Scientist: The surface this nanobody covers on protein ninG is mostly helix, with glutamates set among aromatic and other nonpolar side chains, plus nearby loop residues.

The target is: MAKRKQLIKKLDTVFSQYIRRRYAKNDVAECFTCGKKDHWKKLQCGHFQSRKHYSTRWDETNCQVQCVGCNMFKGGEQYKFGLKLGEKKAKKLYMLAKQTKKIANFELLEMIEYYKNLNASLTTS

The starting binder is: QLQLVESGGGLVQAGGSMRLSCAASRNIARLMLGWHRQAPGKQRELVAKIVGKATYYADSVKGRFTISRDNTKNTVYLQMNSLKVEDTAVYYCAAFSPAEYRYYWGQGTQVTVSS

Predicted complex (target, then binder):
């Protein structure tokens, strides 16, 4: 079923996997905000601008790998997150998050395909 | 602002071969690239796409068409072999940018296959 809710859930899943894996070395990634190293499966996809903002929900700058401690128990470490992004990127994301972005279902499907293929290629490196 | 410019179309006899090229105005490495076609009175249809190393082909062209790309030249290709009259269409280069949530399209190039 290609209903919008299912597509969003699928995209969230493949996108999160990519964010957690893209900089991993031997499946070990480093938390963006505190530097903790762990297997990417034990880390999370943290968002600078909230997931509710579709304009930034799947933005590769807005989303960084974080440990459970930083993401869940320290509120995403938003201040440190912003500092590491730098003022230009943080301000751009802040403004972009306020914009309504209309994303069609076929665009969600294309994004799902894109991140599925990126994840597959990371496995073979 | 990504510009896509197709070339290589024209008239070809059935059974013949043709290669389409699509020059992009910027780096294509992080794009999902493809070829679509639209025959007169028909809807535009996906012909082939390439994402990283993965390729996809419509059933109607599988085994006859090959998509490839050269990232150093910012160019994507469609090699069309064993052409049939039903392959007659305007062929469009397309790119999807996941970073921008945005499709880009070329102007199209006519391919006419004569019997």
């Amino acid at each position: 079923m290609a209903k919008r809710k299912q597509l969003i859930k699928k995209l969230d899943t493949v996108f999160s996997q990519y964010i957690r894996r893209r900089y991993a070395k031997n499946d070990v990634a480093e938390c963006f905000t505190c530097g903790k190293k762990d297997h990417w499966k034990k880390l999370q996809c943290g968002h600078f601008q909230s997931r509710k903002h579709y304009s930034t929900r799947w933005d590769e700058t807005n989303c960084q790998v974080q440990c459970v401690g930083c993401n869940m128990f320290k509120g995403g470490e938003q201040y440190k997150f912003g500092l590491k992004l730098g003022e230009k990127k943080a301000k751009k994301l802040y403004m972009l998050a306020k914009q309504t972005k209309k994303i069609a279902n076929f665009e969600l499907l294309e994004m799902i395909e894109y991140y599925k293929n990126l994840n597959a290629s990371l496995t073979t490196s | 602002q990504l510009q896509l410019v197709e070339s290589g179309g024209g008239l070809v006899q059935a059974g013949g071969s043709m290669r389409l090229s699509c020059a992009a105005s910027r780096n294509i490495a992080r794009l999902m690239l493809g070829w679509h076609r639209q025959a007169p009175g028909k809807q535009r249809e996906l012909v082939a796409k390439i994402v990283g190393k993965a390729t996809y082909y419509a059933d109607s062209v599988k085994g006859r068409f090959t998509i490839s790309r050269d990232n150093t030249k910012n160019t994507v290709y469609l090699q069309m072999n064993s052409l049939k009259v039903e392959d007659t269409a305007v062929y469009y280069c397309a790119a999807f940018s996941p970073a921008e949530y945005r499709y880009y399209w070329g102007q199209g190039t006519q391919v006419t296959v004569s019997s």

Colleague: Every structure and outcome here is a prediction, with no measurement behind it. Each round alters the incumbent, the best binder so far.

Scientist: Binder Arg30 forms a salt bridge with target Glu60 and hydrogen bonds with Tyr18 and Tyr114. Would phenylalanine in its place bind more weakly or more strongly?

Colleague: Far more weakly, the prediction says. No reliable pose emerges, perhaps because the ring cannot reproduce arginine's polar contacts.

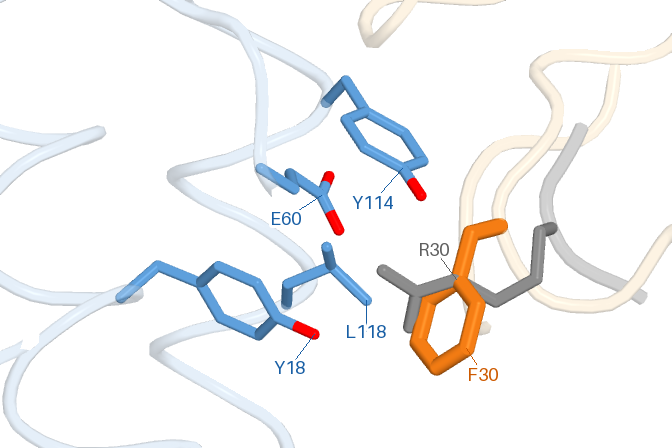
Phenylalanine (orange) replaces Arg30 (gray) near target Tyr18, Glu60 and Tyr114 (blue). The close-ups each come from a single predicted structure, whose polar contacts are dashed; the text follows the consensus of the predictions, so the two can differ.

Scientist: Binder Phe96 rests against target Glu107, Glu110 and Met111, and binder Pro98 against target Tyr114. Does lysine in place of Phe96, with isoleucine in place of Pro98, strengthen the hold?

Colleague: No, predicted binding weakens. The pose is uncertain, and neither replacement can be blamed alone.

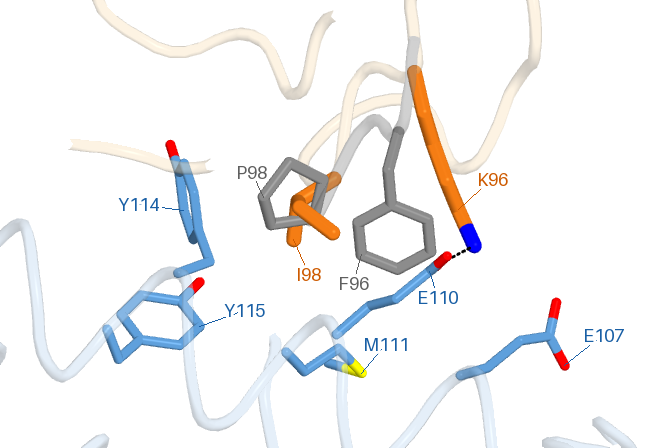
Lysine and isoleucine replace Phe96 and Pro98 near target Met111 and Tyr114.

Scientist: Up, down or flat for threonine alone in place of Phe96, against those same three residues?

Colleague: Modelled binding goes far down, with no dependable pose. Threonine is probably too small to cover that patch.

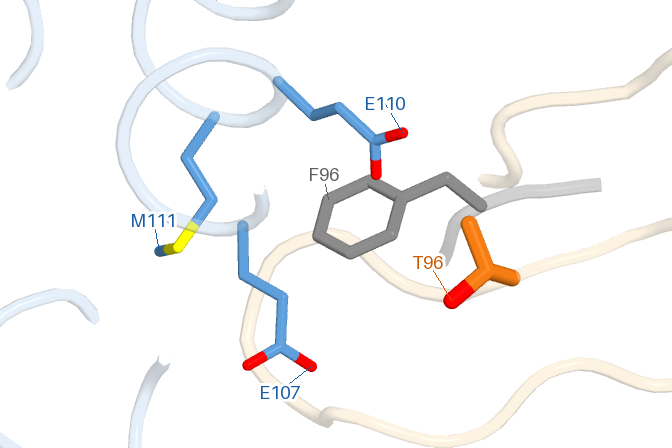
Threonine replaces Phe96 near target Glu107, Glu110 and Met111.

Scientist: Binder Glu100 grazes target Lys101, while binder Tyr101 touches target Ser55, Trp58, Lys101, Ile103 and Met111. Is arginine in place of Glu100, with aspartate in place of Tyr101, a help, a hindrance or neither?

Colleague: A large predicted hindrance, leaving the pose unsettled. Putting aspartate's charge among nonpolar neighbours may be costly, though arginine could contribute.

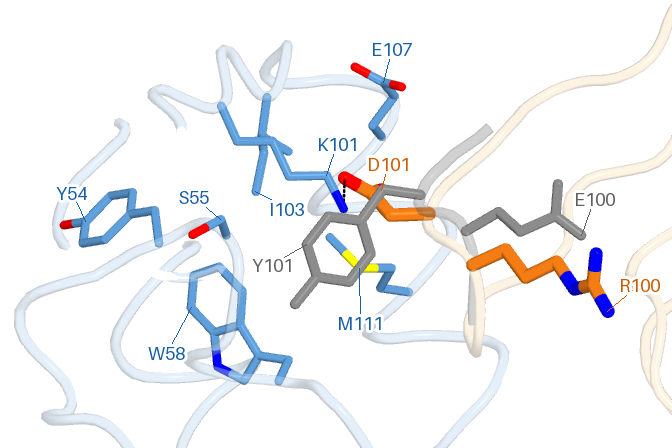
Arginine and aspartate replace Glu100 and Tyr101 near target Trp58, Lys101 and Ile103.

Scientist: Binder Tyr103 lies against target Phe106 and hydrogen-bonds to Glu110, which binder Phe96 also touches. Is the target held less tightly with leucine in place of Phe96 and serine in place of Tyr103?

Colleague: Yes, far less tightly, as computed. No trustworthy pose results; losing both rings plausibly removes too much packing.

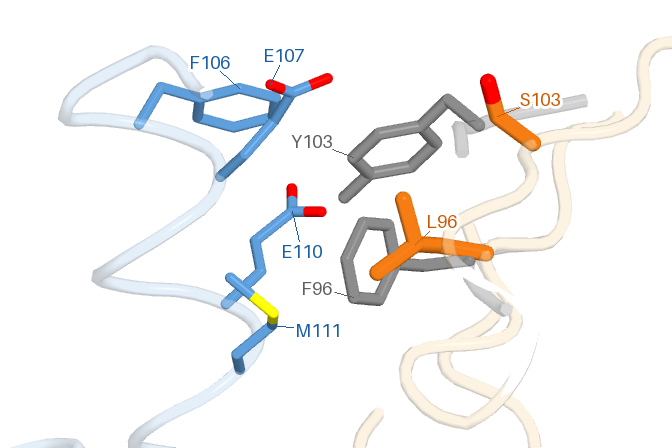
Leucine and serine replace Phe96 and Tyr103 near target Phe106 and Glu110.

Scientist: Weaker or stronger with methionine in place of Phe96, on the target's glutamates and Met111?

Colleague: Much weaker is the expectation, with no clear pose. A flexible nonpolar chain seems a poor substitute for a flat ring.

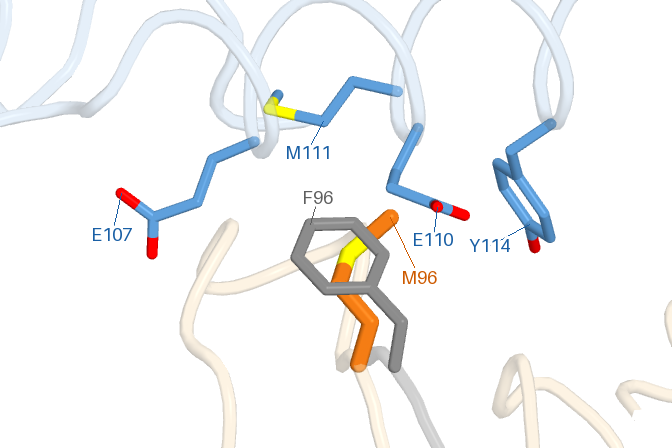
Methionine replaces Phe96 near target Glu107, Glu110 and Met111.

Scientist: Does tyrosine in place of Phe96 strengthen the grip on that patch?

Colleague: No, predicted binding falls sharply. The contacts are uncertain, but the site may not accommodate the added hydroxyl. The starting binder remains the incumbent.

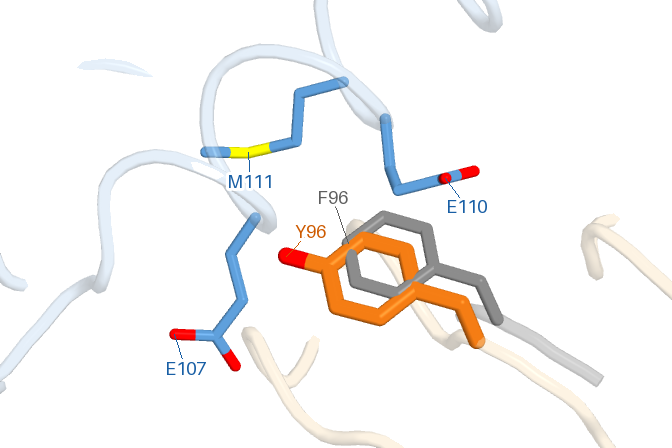
Tyrosine replaces Phe96 near target Glu107, Glu110 and Met111.

Scientist: Binder Gly52, in the CDR2 loop, has no lasting target contact. Up, down or flat with valine in its place?

Colleague: Far up in predicted binding, making this the incumbent. Val52 meets target Tyr114, Asn117 and Leu118, probably filling space glycine leaves empty. Binder Val51 and Lys53 also gain contacts with target Glu113 and Ser121 respectively, although binder Tyr101 leaves target Ser55.

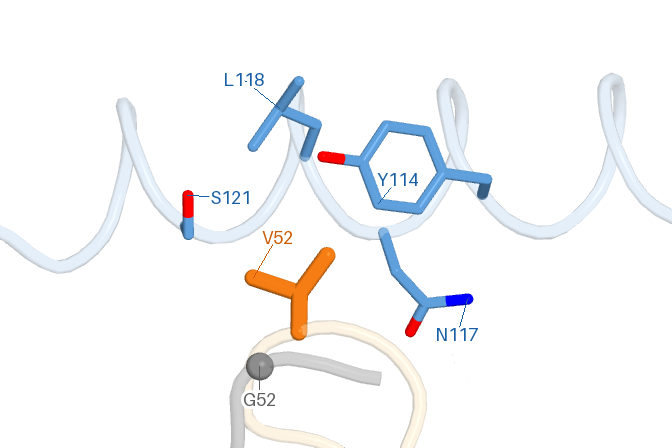
Valine replaces Gly52 near target Tyr114, Asn117 and Leu118.

Scientist: Binder Ala54 brushes target Asn117. Binder Tyr101 now hydrogen-bonds to the target's Tyr54 backbone and touches its Lys101, Ile103 and Met111. Your verdict on serine in place of Ala54 with arginine in place of Tyr101?

Colleague: A predicted help, and both carry forward. Ser54 hydrogen-bonds to target Asn117, while Arg101 keeps tyrosine's contacts and adds target Trp58. Either could explain the gain.

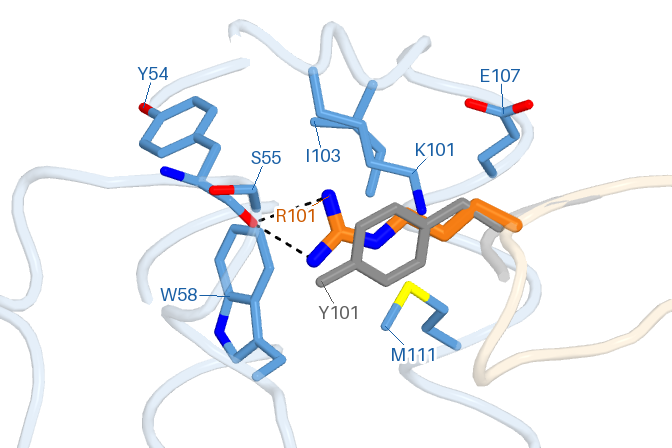
Arginine replaces Tyr101 near target Tyr54, Trp58 and Ile103.

Scientist: Binder Arg30 still bonds to target Glu60 and Tyr114, and Arg101 sits as you describe. Is binding looser with methionine in place of Arg30 and tryptophan in place of Arg101?

Colleague: No, about equally tight as modelled, so the incumbent stays. Met30 only skims target Tyr114. Trp101 loses the backbone bond but adds target Leu11, Glu107 and Leu108. Gains and losses may cancel.

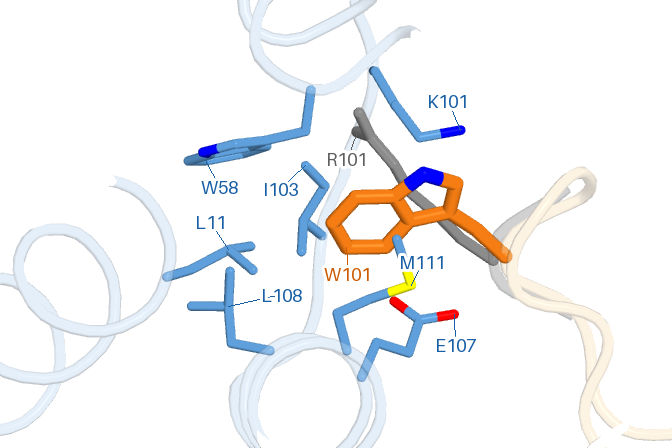
Tryptophan replaces Arg101 near target Leu11, Trp58 and Leu108.

Scientist: Weaker or stronger with alanine in place of Arg101, which reaches target Tyr54, Trp58, Lys101, Ile103 and Met111?

Colleague: Stronger, by prediction, and this becomes the incumbent. Ala101 touches only target Ile103, so the contacts do not explain the improvement.

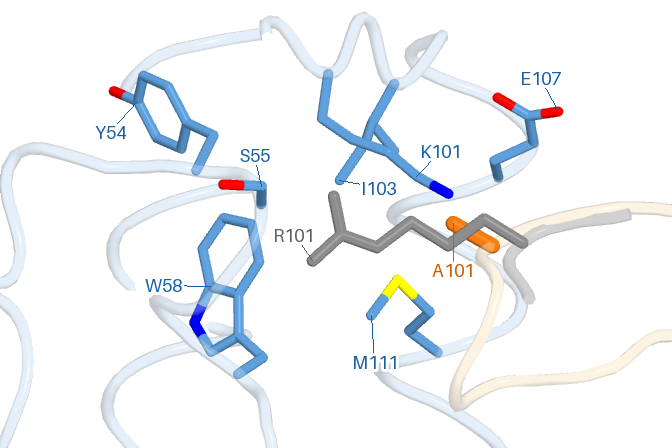
Alanine replaces Arg101 near target Trp58, Ile103 and Met111.

Scientist: Binder Val51 touches target Glu113 and Asn117; binder Tyr103 still engages target Phe106 and Glu110. Does glutamine in place of Val51, with methionine in place of Tyr103, strengthen binding?

Colleague: No, computed binding is far weaker. Gln51 hydrogen-bonds to target Asn117, but binder Val52 loses that residue. Met103 keeps only target Phe106, while binder Lys49 pairs with target Glu110. The new polar contacts apparently cannot repay the losses, though this round isolates neither replacement.

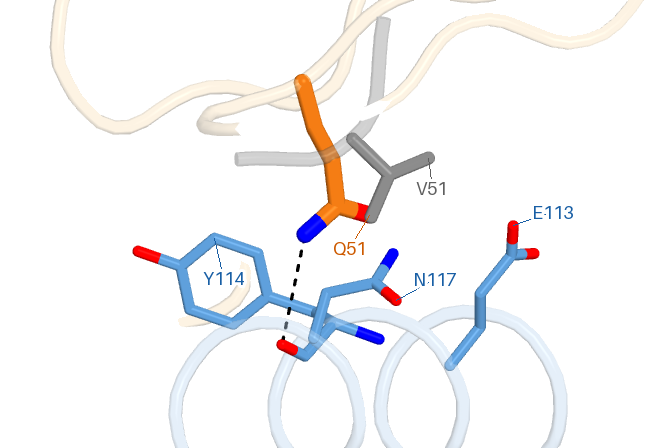
Glutamine replaces Val51 near target Glu113, Tyr114 and Asn117.

Scientist: Up, down or flat for leucine in place of Pro98, which leans on target Tyr114?

Colleague: Far down, in the prediction. Leucine keeps that contact and adds target Tyr115, but binder Met32 loses target Glu113. Proline's rigidity may shape the CDR3 loop in a way that outweighs extra contact.

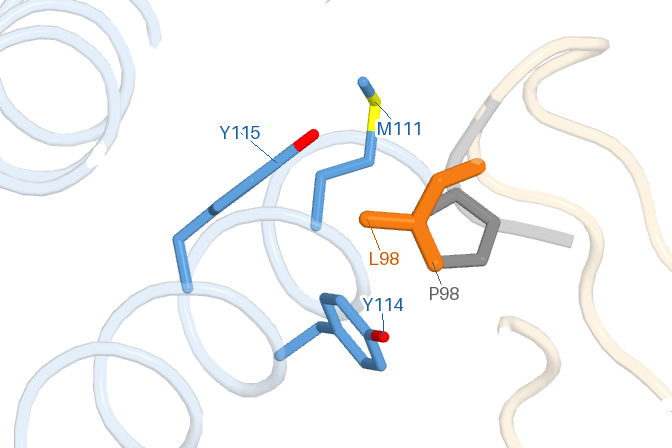
Leucine replaces Pro98 near target Met111, Tyr114 and Tyr115.

Scientist: Does asparagine in place of Phe96, still on target Glu107, Glu110 and Met111, help or hinder?

Colleague: It greatly hinders predicted binding. Asparagine hydrogen-bonds to Glu110 but loses the packing, and binder Glu100 and Ala101 lose their contacts too. The ring probably helps seat the loop.

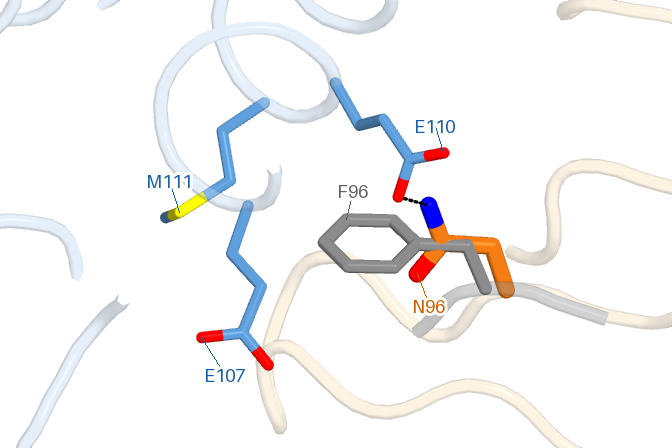
Asparagine replaces Phe96 near target Glu107, Glu110 and Met111.

Scientist: Binder Met32 lies across target Glu110, Glu113 and Tyr114. Does alanine in its place loosen the hold?

Colleague: No, the modelled hold is about equal, and the incumbent stays. Ala32 hardly reaches target Tyr114, and binder Arg30 loses its hydrogen bond there, suggesting these contacts add little.

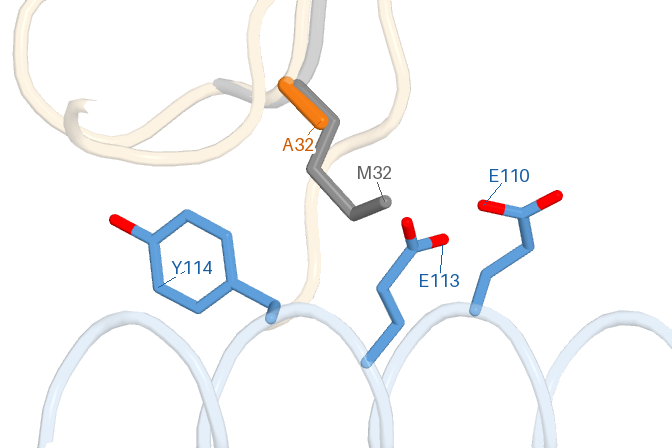
Alanine replaces Met32 near target Glu110, Glu113 and Tyr114.

Scientist: Binder Val52 covers target Tyr114, Asn117 and Leu118, sharing Tyr114 with binder Pro98. Weaker or stronger with threonine in place of Val52 and leucine in place of Pro98?

Colleague: Far weaker, as computed. Thr52 retains only target Leu118, while Leu98 touches target Met111, Tyr114 and Tyr115. That leucine already fares badly alone, so threonine's share is unknown.

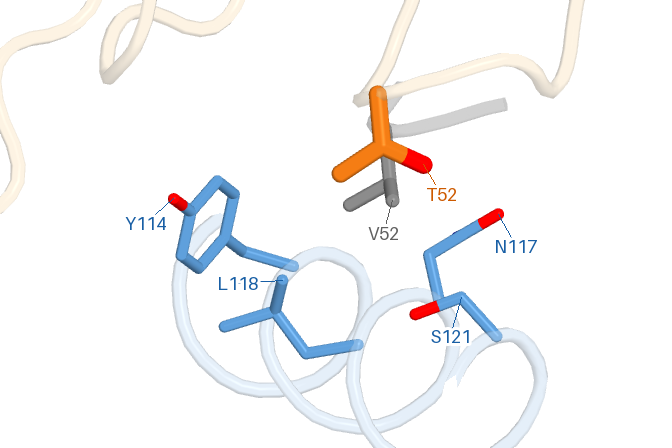
Threonine replaces Val52 near target Tyr114, Asn117 and Leu118.

Scientist: Does leucine alone in place of Phe96 strengthen the hold on the target's Glu107, Glu110 and Met111 patch?

Colleague: No, expected binding drops steeply. Leucine keeps only Glu110, presumably lacking the ring's breadth.

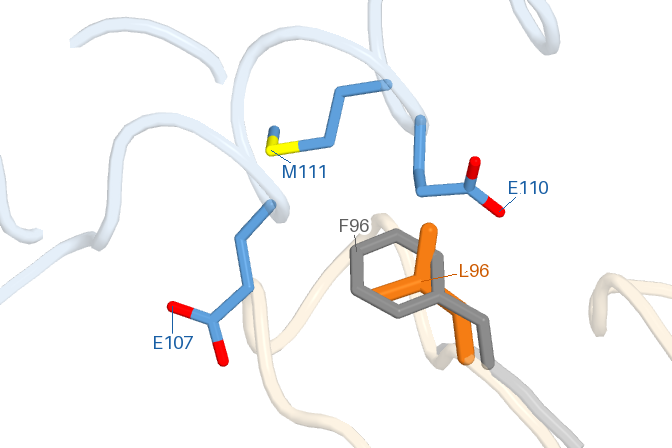
Leucine replaces Phe96 near target Glu107, Glu110 and Met111.

Scientist: Up, down or flat for asparagine in place of Ser54, which hydrogen-bonds to target Asn117?

Colleague: Predicted binding is roughly flat, so serine stays. Asparagine bonds to the same residue, which likely explains the tie.

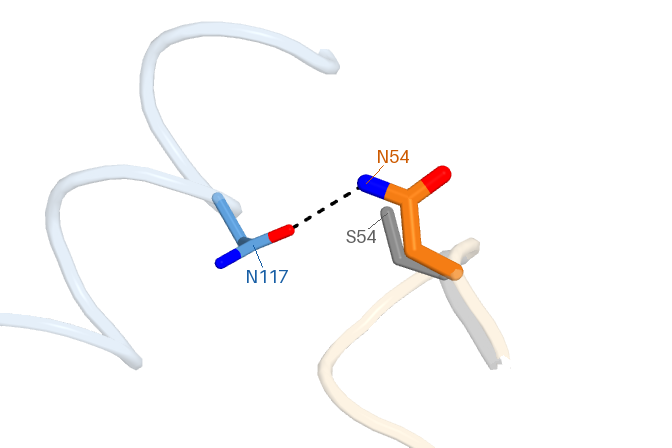
Asparagine replaces Ser54 near target Asn117.

Scientist: Which design comes out best overall?

Colleague: The one with valine in place of Gly52, serine in place of Ala54 and alanine in place of Tyr101, predicted to bind far better than the start.

Its sequence is: QLQLVESGGGLVQAGGSMRLSCAASRNIARLMLGWHRQAPGKQRELVAKIVVKSTYYADSVKGRFTISRDNTKNTVYLQMNSLKVEDTAVYYCAAFSPAEARYYWGQGTQVTVSS

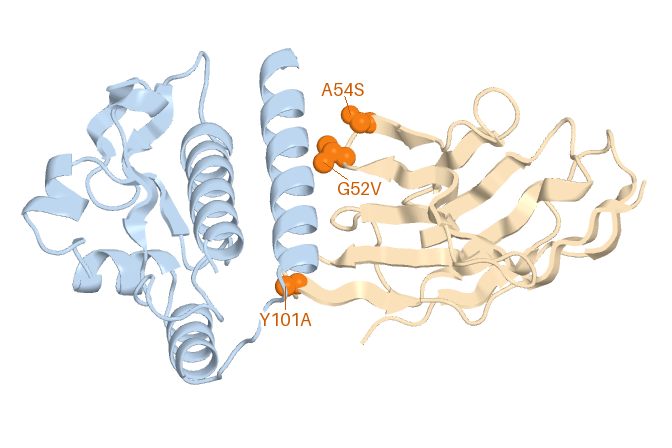
The final complex shows the target in pale blue and the binder in pale orange, with side chains changed from the start as orange spheres.

Scientist: What does this target want from a binder?

Colleague: The predictions favor close packing along the target helix from Phe106 to Ser121. In CDR3, that means phenylalanine at binder position 96, where smaller, polar and flexible side chains, and even tyrosine, fare much worse. They favor proline over leucine at 98. In CDR2, they favor a compact nonpolar valine at 52, against target Tyr114, Asn117 and Leu118, and accept serine or asparagine at 54.

Binder Arg30, Val51 and Tyr103 look worth keeping, though the last two change only alongside other replacements. Position 30 fares badly with phenylalanine, yet tolerates methionine when paired with tryptophan at 101. Bulk appears unnecessary at 32 and at 101, where alanine beats arginine. Above all, the predictions argue against disturbing Phe96 or Pro98, or choosing a side chain merely because it touches more of the target.